# Fitting a minibinder to phosphoglycolate phosphatase

How can a small protein grip a surface that mixes proline, leucine and alanine with histidines and charged side chains? This site on phosphoglycolate phosphatase from Pseudomonadota poses that problem: covering its nonpolar groups is favorable, but any polar group shut away from water needs a partner. Nothing here comes from an experiment, since a model predicts both the structures and the effects on binding.

Target sequence: MPYRAVLFDLDGTLIDTATDMLLTLRQLADEHQQPHNINIADYRGFITHGSAALIESIFGQPPKVERDRLQQRYLKLYQQNLNQNTHLFEGVGDLLNHLNAAAIPWGIVTNKPGWLAKPIVAHLPELSASQVLICADEVGHSKPHPEPIHQALKVVQVKAQDTLYLGDAESDVLAAHAAGTKSAVALWGYLHDHDQPEHWRAHHSFNNPHELLALFQAK

Starting binder: MNVDELTPEEQRRELAARLEERLDDGETAFSLIDWRLLLAVAEPGSPVFDAMAAGDVDALRAWIEENR

This is the structural model for those sequences.
């Protein structure tokens, strides 16, 4: 058994939130008569950096008061659009089924706010066996700070060095290393064109969830 | 910044300079580059690592002075 626990990022790792988040961005732009040409293929890379990056991609850098207002409105619209198109990435179901059958605890560590993440996770029955859900706004520090991973490790009760952390961003790899876990990159996630994951020094990189599943099935 | 192109001493001086700038601005929310440099120069659990994780300004300034 290569690892005794697995911790996952949510967006771009377990679930594909791109459609719902980008349709929400279109809606925000339309409400403000902001011209746009938003499409999923060109904008997927901004999702890992959150709503602030998405808003910046369309509205630029308006004054802080206006930026905060746009972000508050975006999050409210996104909440109304939750779970319309959000689904597990292909192969995630098989991976989680194997972890569950092997009694390998797993959990979720996300920079998404709890009032958004909790309804999403509750809606997806494949995520119900998660031992823990750590949301960034419910702890003192977000990734790449190690605190969210330390909190998850306390719940799963497995040593950091026996735990694999999987995410799609450099902040995931840095948080894992800072917490003392092993790290892996979900190459199927929301990588920006400028990302160079081969330079993040992760212990693994996987092109799809079945590659990680194979690690647990190897003898 | 390509941290790997710096010597260990250059990595420590760069981190010290970056931390000093942030603390002088009243900031203890550290950037991705700050964390990348920290992991190049220190182990998790070391005094500077713990100070950075806790936002311990006095401990960080002592470390900065030793690593200019």

The binder has 68 residues, so any higher residue number below belongs to the target. On the binder's second helix, Leu32 rests against Pro144, Ser171 and Leu174, Trp35 covers Pro144, His145 and Pro146, and Leu39 meets Leu174 and His177. Pro44 and Phe49 touch Ala178, while Ala53 makes a backbone hydrogen bond to His145. Salt bridges join Arg36 to Glu170 and Asp4 to Arg201.

Each candidate is compared with the parent sequence, the best design so far.

## 1. Arg36→Pro + Phe49→Met

What do proline at 36 and methionine at 49 do? They are expected to reduce affinity. The parent's Arg36 pairs with Glu170 and its Phe49 touches Ala178, but the candidate has no reliable bound structure. Proline removes the charge and may disturb the helix, though its effect is not isolated.

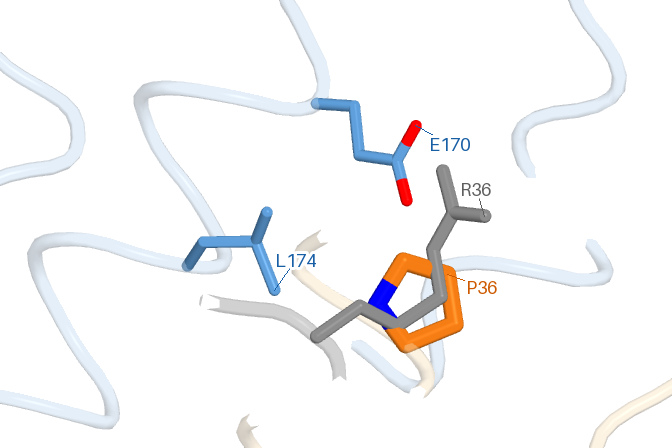
Arg36→Pro near target Glu170 and Leu174, overlaid on the parent's pose, with the old side chain gray, the new one orange and target residues blue. Throughout, dashed lines are the polar contacts of just the one model drawn; only those that persist from model to model count as bonds in the text.

## 2. Arg36→Tyr + Leu39→Phe + Phe49→Tyr

How does this aromatic trio fare? Affinity is expected to fall, and the binder's placement becomes uncertain. Tyrosine cannot reproduce the salt bridge to Glu170, and the larger side chains at 39 and 49 may fit poorly around Leu174, His177 and Ala178.

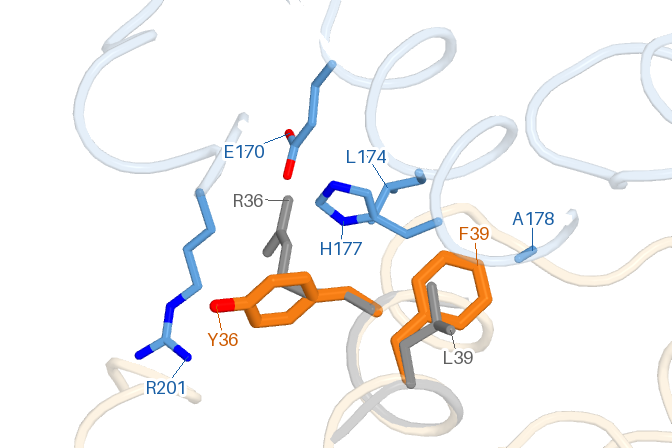
Leu39→Phe and Arg36→Tyr on the parent's pose, near target Glu170, Leu174 and His177.

## 3. Leu39→Met

Can methionine stand in for Leu39? This replacement is expected to reduce affinity. Leucine sits against Leu174 and His177, whereas methionine's contacts cannot be assigned with confidence. Both are nonpolar, which suggests that leucine's compact, branched shape matters.

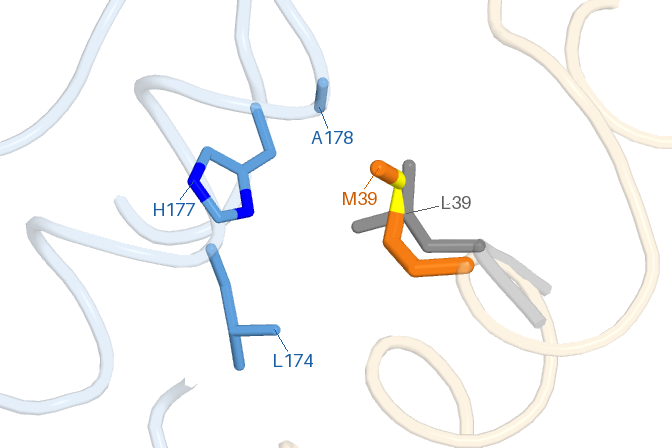
Leu39→Met beside target Leu174, His177 and Ala178.

## 4. Arg36→His + Leu39→Gln

What about histidine at 36 with glutamine at 39? The prediction is reduced affinity, with no dependable binding geometry. Histidine, short and mostly neutral, is probably a poorer partner for Glu170, and glutamine puts a polar amide where leucine meets Leu174. Either could be responsible.

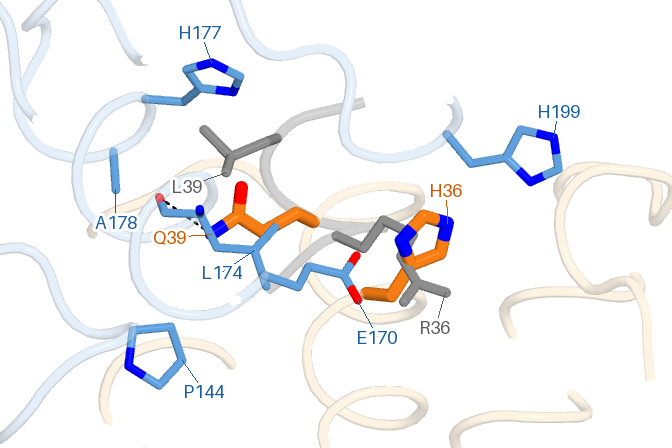
Leu39→Gln and Arg36→His near target Glu170, Leu174 and His177.

## 5. Trp35→Leu + Pro44→Val

What happens when leucine and valine replace the rings at 35 and 44? The pair is expected to reduce affinity, and the new contacts are unresolved. Leucine may be too small to cover Pro144 through Pro146 as tryptophan does, while valine may loosen the binder loop beside Ala178.

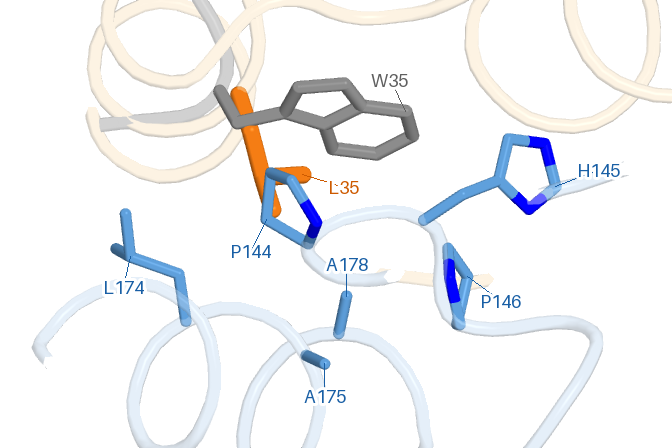
Trp35→Leu beside target Pro144, His145 and Pro146.

## 6. Leu32→Tyr + Trp35→Ser + Pro44→Leu

Do tyrosine, serine and leucine suit these positions? Together they are expected to reduce affinity. The model cannot settle on a complex. Serine gives up the broad ring lying on the target's Pro144 loop, a plausible cost, but packing near Leu174 and Ala178 may also suffer.

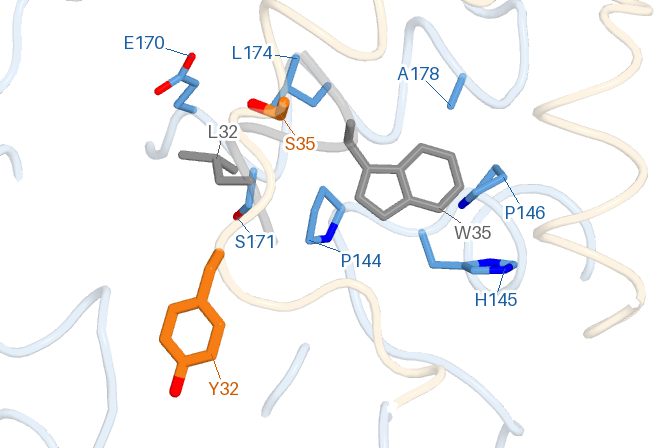
Leu32→Tyr and Trp35→Ser overlaid on the parent's pose, near target Pro144, His145, Ser171 and Leu174.

## 7. Asp4→Asn + Arg36→Glu

What follows from neutralizing Asp4 and reversing the charge at 36? Reduced affinity is expected, and no trustworthy pose emerges. Asparagine cannot keep the salt bridge to Arg201, and glutamate would probably repel Glu170. The two effects cannot be separated here.

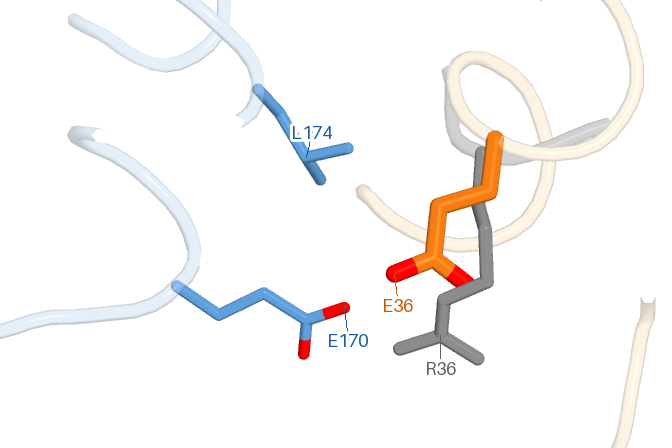
Arg36→Glu laid onto the parent's pose, with target Glu170 and Leu174.

## 8. Leu32→Ile + Ala53→Val

How do isoleucine at 32 and valine at 53 compare with the originals? They are expected to enhance affinity, and this candidate becomes the parent sequence. Ile32 keeps leucine's contacts with Pro144, Ser171 and Leu174. Val53, on the third helix, retains the backbone hydrogen bond to His145 and also reaches Pro146. That added nonpolar contact may explain the gain, although neither replacement is tested alone.

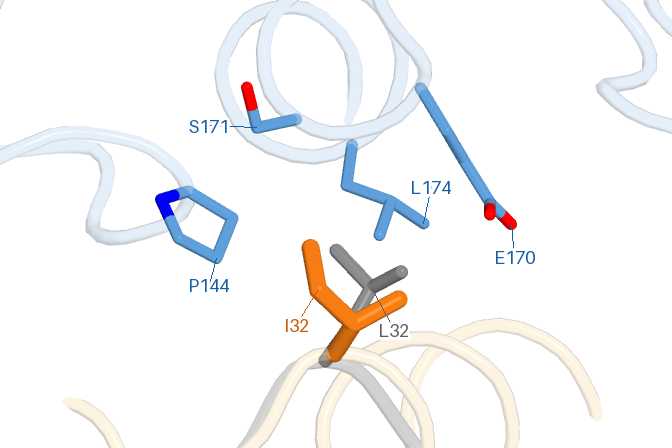
Leu32→Ile beside target Pro144, Ser171 and Leu174.

## 9. Phe49→Tyr

Does adding a hydroxyl to Phe49 matter? It is expected to reduce affinity sharply. Phenylalanine, on the third helix, leans on Ala178, but the tyrosine candidate cannot be placed reliably. The hydroxyl may crowd this spot or be buried without a partner.

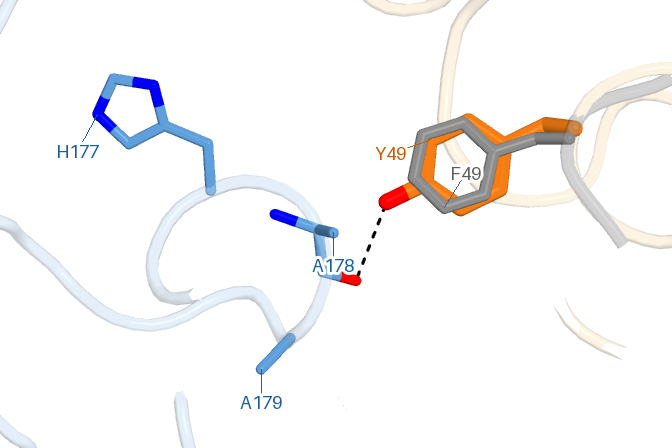
Phe49→Tyr near target His177, Ala178 and Ala179.

## 10. Ile32→Tyr + Trp35→Val + Leu39→Trp

What if positions 32 and 39 grow while 35 shrinks? A large reduction in affinity is expected. The parent's side chains span the target's Pro144 loop and Leu174 helix, while the candidate's arrangement is uncertain. Moving bulk along the binder helix probably spoils the match in shape.

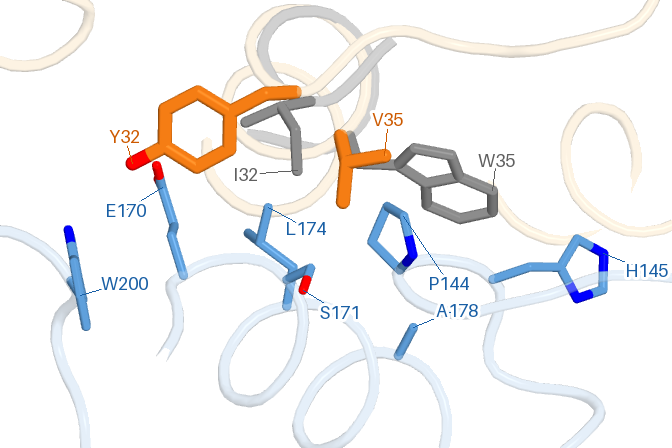
Ile32→Tyr and Trp35→Val on the parent's pose, near target Pro144, His145 and Leu174.

## 11. Arg12→Glu + Leu38→Met + Ala42→His

What comes of glutamate at 12, methionine at 38 and histidine at 42? They are expected to enhance affinity greatly, and all are carried forward. These positions lie in the first helix, the second helix and a loop, and none holds a lasting target contact before or after. Elsewhere, Leu39 gains contact with Ala178, and Pro44 regains the one it has in the starting design. An indirect adjustment of the binding face is plausible, but no single replacement can be credited.

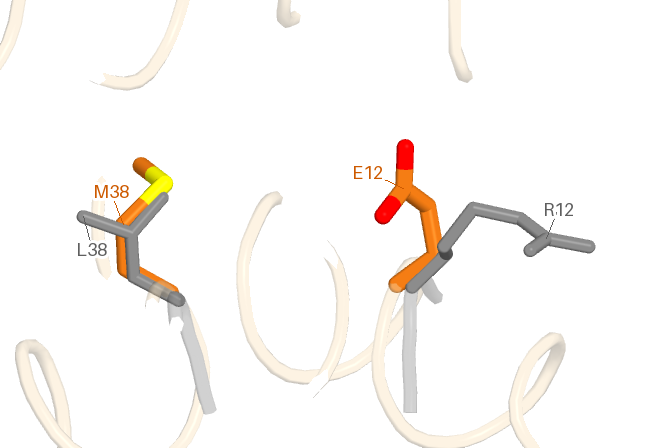
Arg12→Glu and Leu38→Met, with no target residue near enough to draw.

## 12. Asp4→Tyr + Leu39→Tyr + Val53→His

How do rings at 4, 39 and 53 affect binding? They are expected to reduce affinity steeply, and the bound geometry is unclear. Tyr4 lacks the charge that pairs with Arg201. The other rings may be too bulky where Leu39 meets Leu174, His177 and Ala178 and where Val53 meets Pro146.

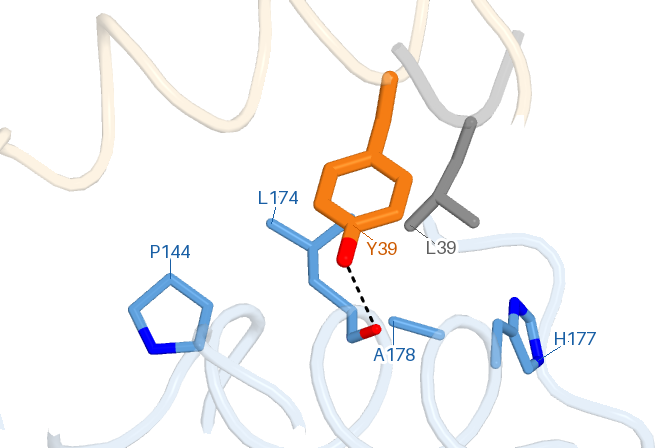
Leu39→Tyr beside target Leu174, His177 and Ala178.

## 13. Ala29→Asp

What does aspartate do at loop position 29? It is expected to enhance affinity and joins the parent sequence. Neither residue touches the target consistently, so contacts do not explain the gain. Aspartate can stabilize the start of a helix, which is one possibility here.

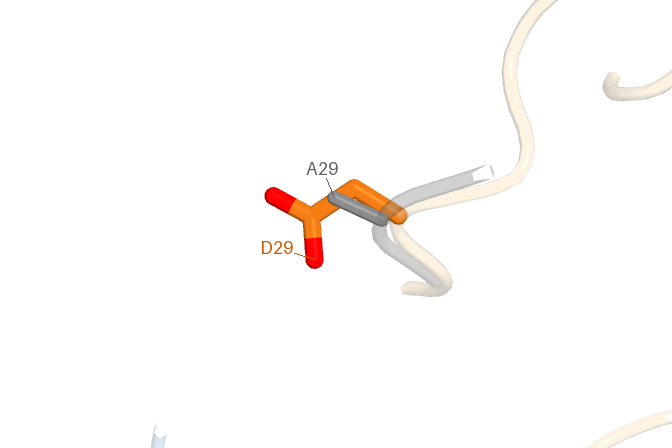
Ala29→Asp, with no target residue in drawing range.

## 14. Val57→Thr

Does threonine differ from valine at 57? Predicted affinity is essentially unchanged, so the parent stays. These similarly shaped residues on the fourth helix both lack a steady target contact, which may be why the hydroxyl is tolerated.

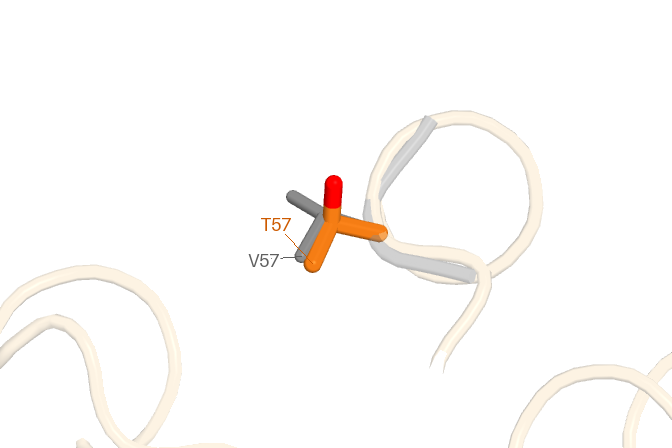
Val57→Thr, with no target residue close enough to show.

## 15. Glu12→Arg + Asp25→Asn

What if Arg12 returns and Asp25 loses its charge? The combination is expected to reduce affinity. Neither position on the first helix engages the target steadily in either design. The shift toward positive charge might affect the fold or longer-range attraction, but the contacts offer no explanation.

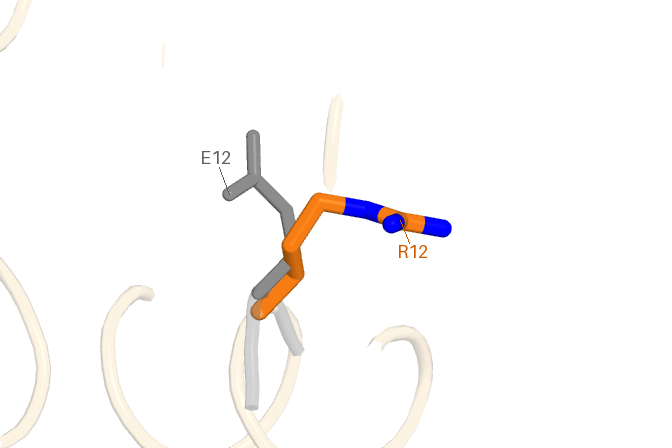
Glu12→Arg, too far from the target for any of its residues to appear.

## 16. Asp50→Asn

Does swapping Asp50 for its amide change anything? Affinity is expected to stay about the same, and aspartate is kept. Neither residue on the third helix has a persistent target partner. Arg36 picks up contact with Leu174 while Pro44 leaves Ala178, changes that may offset each other.

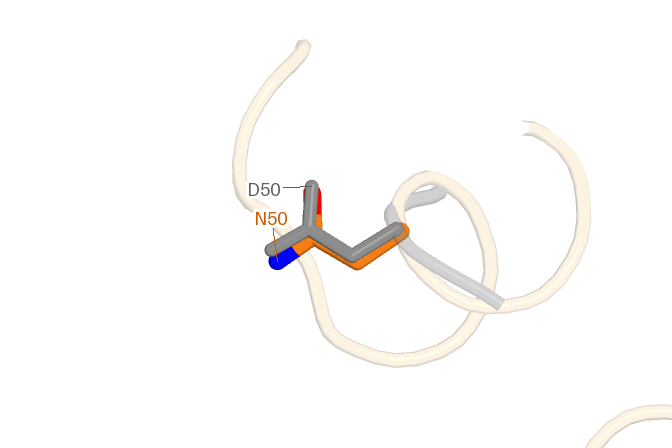
Asp50→Asn, with no target residue close enough to include.

## 17. Arg18→Glu

What does reversing the charge at 18 do? It is expected to reduce affinity greatly. This position on the first helix has no stable target contact with either residue, yet Ile32 loses Leu174 and Trp35 gains it. Arginine may support the binder's own structure. Extra negative charge is evidently not favored everywhere.

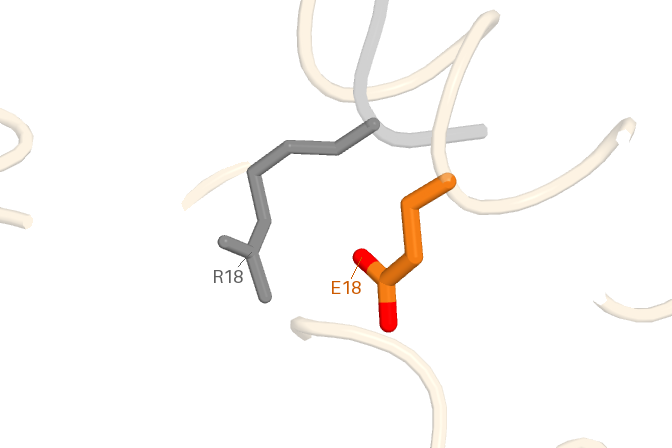
Arg18→Glu, with no target residue near enough to be shown.

## 18. Leu39→Phe

Can phenylalanine alone take the place of Leu39? A steep reduction in affinity is expected. The ring still meets Leu174, His177 and Ala178, but Trp35 and Pro44 both lose Ala178. The larger side chain may keep its own contacts while holding its neighbors away from the target.

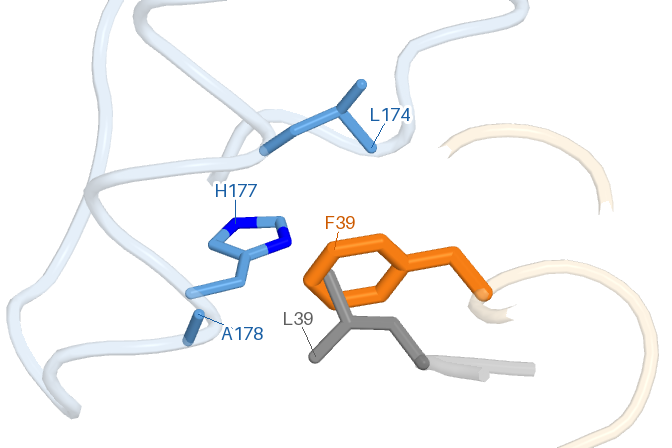
Leu39→Phe against target Leu174, His177 and Ala178.

## Which design comes out best?

Candidate 13 does, with predicted affinity far above that of the starting binder. It carries Arg12→Glu + Ala29→Asp + Leu32→Ile + Leu38→Met + Ala42→His + Ala53→Val.

Final binder: MNVDELTPEEQERELAARLEERLDDGETDFSIIDWRLMLAVHEPGSPVFDAMVAGDVDALRAWIEENR

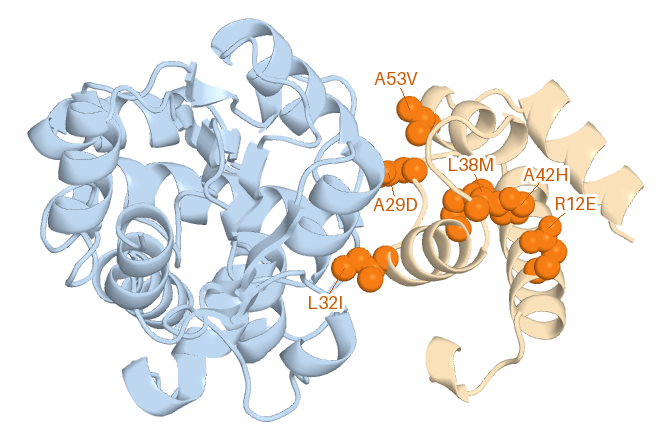
The final complex, with the target pale blue, the binder pale orange and side chains that differ from the start as orange spheres.

## What does this target want from a binder?

The predictions favor a closely fitted nonpolar face. Ile32 lies on Pro144 and Leu174, the broad ring of Trp35 covers Pro144 through Pro146 and reaches Ala178, and Pro44 and Phe49 also gather around Ala178. Leu39 fits against Leu174, His177 and Ala178. Compact Val53 touches Pro146 while its backbone bonds to His145, and positively charged Arg36 pairs with Glu170.

The clearest preferences, from single replacements, are leucine over methionine or phenylalanine at 39 and phenylalanine over tyrosine at 49. Combined replacements argue more tentatively against shrinking Trp35, removing the positive charge at 36, replacing Pro44 or putting rings at 32 and 53.

Away from the interface, the predictions favor Asp29, the set of Glu12, Met38 and His42, and arginine over glutamate at 18. Such positions deserve attention too, because they can shift predicted affinity greatly without steadily touching the target.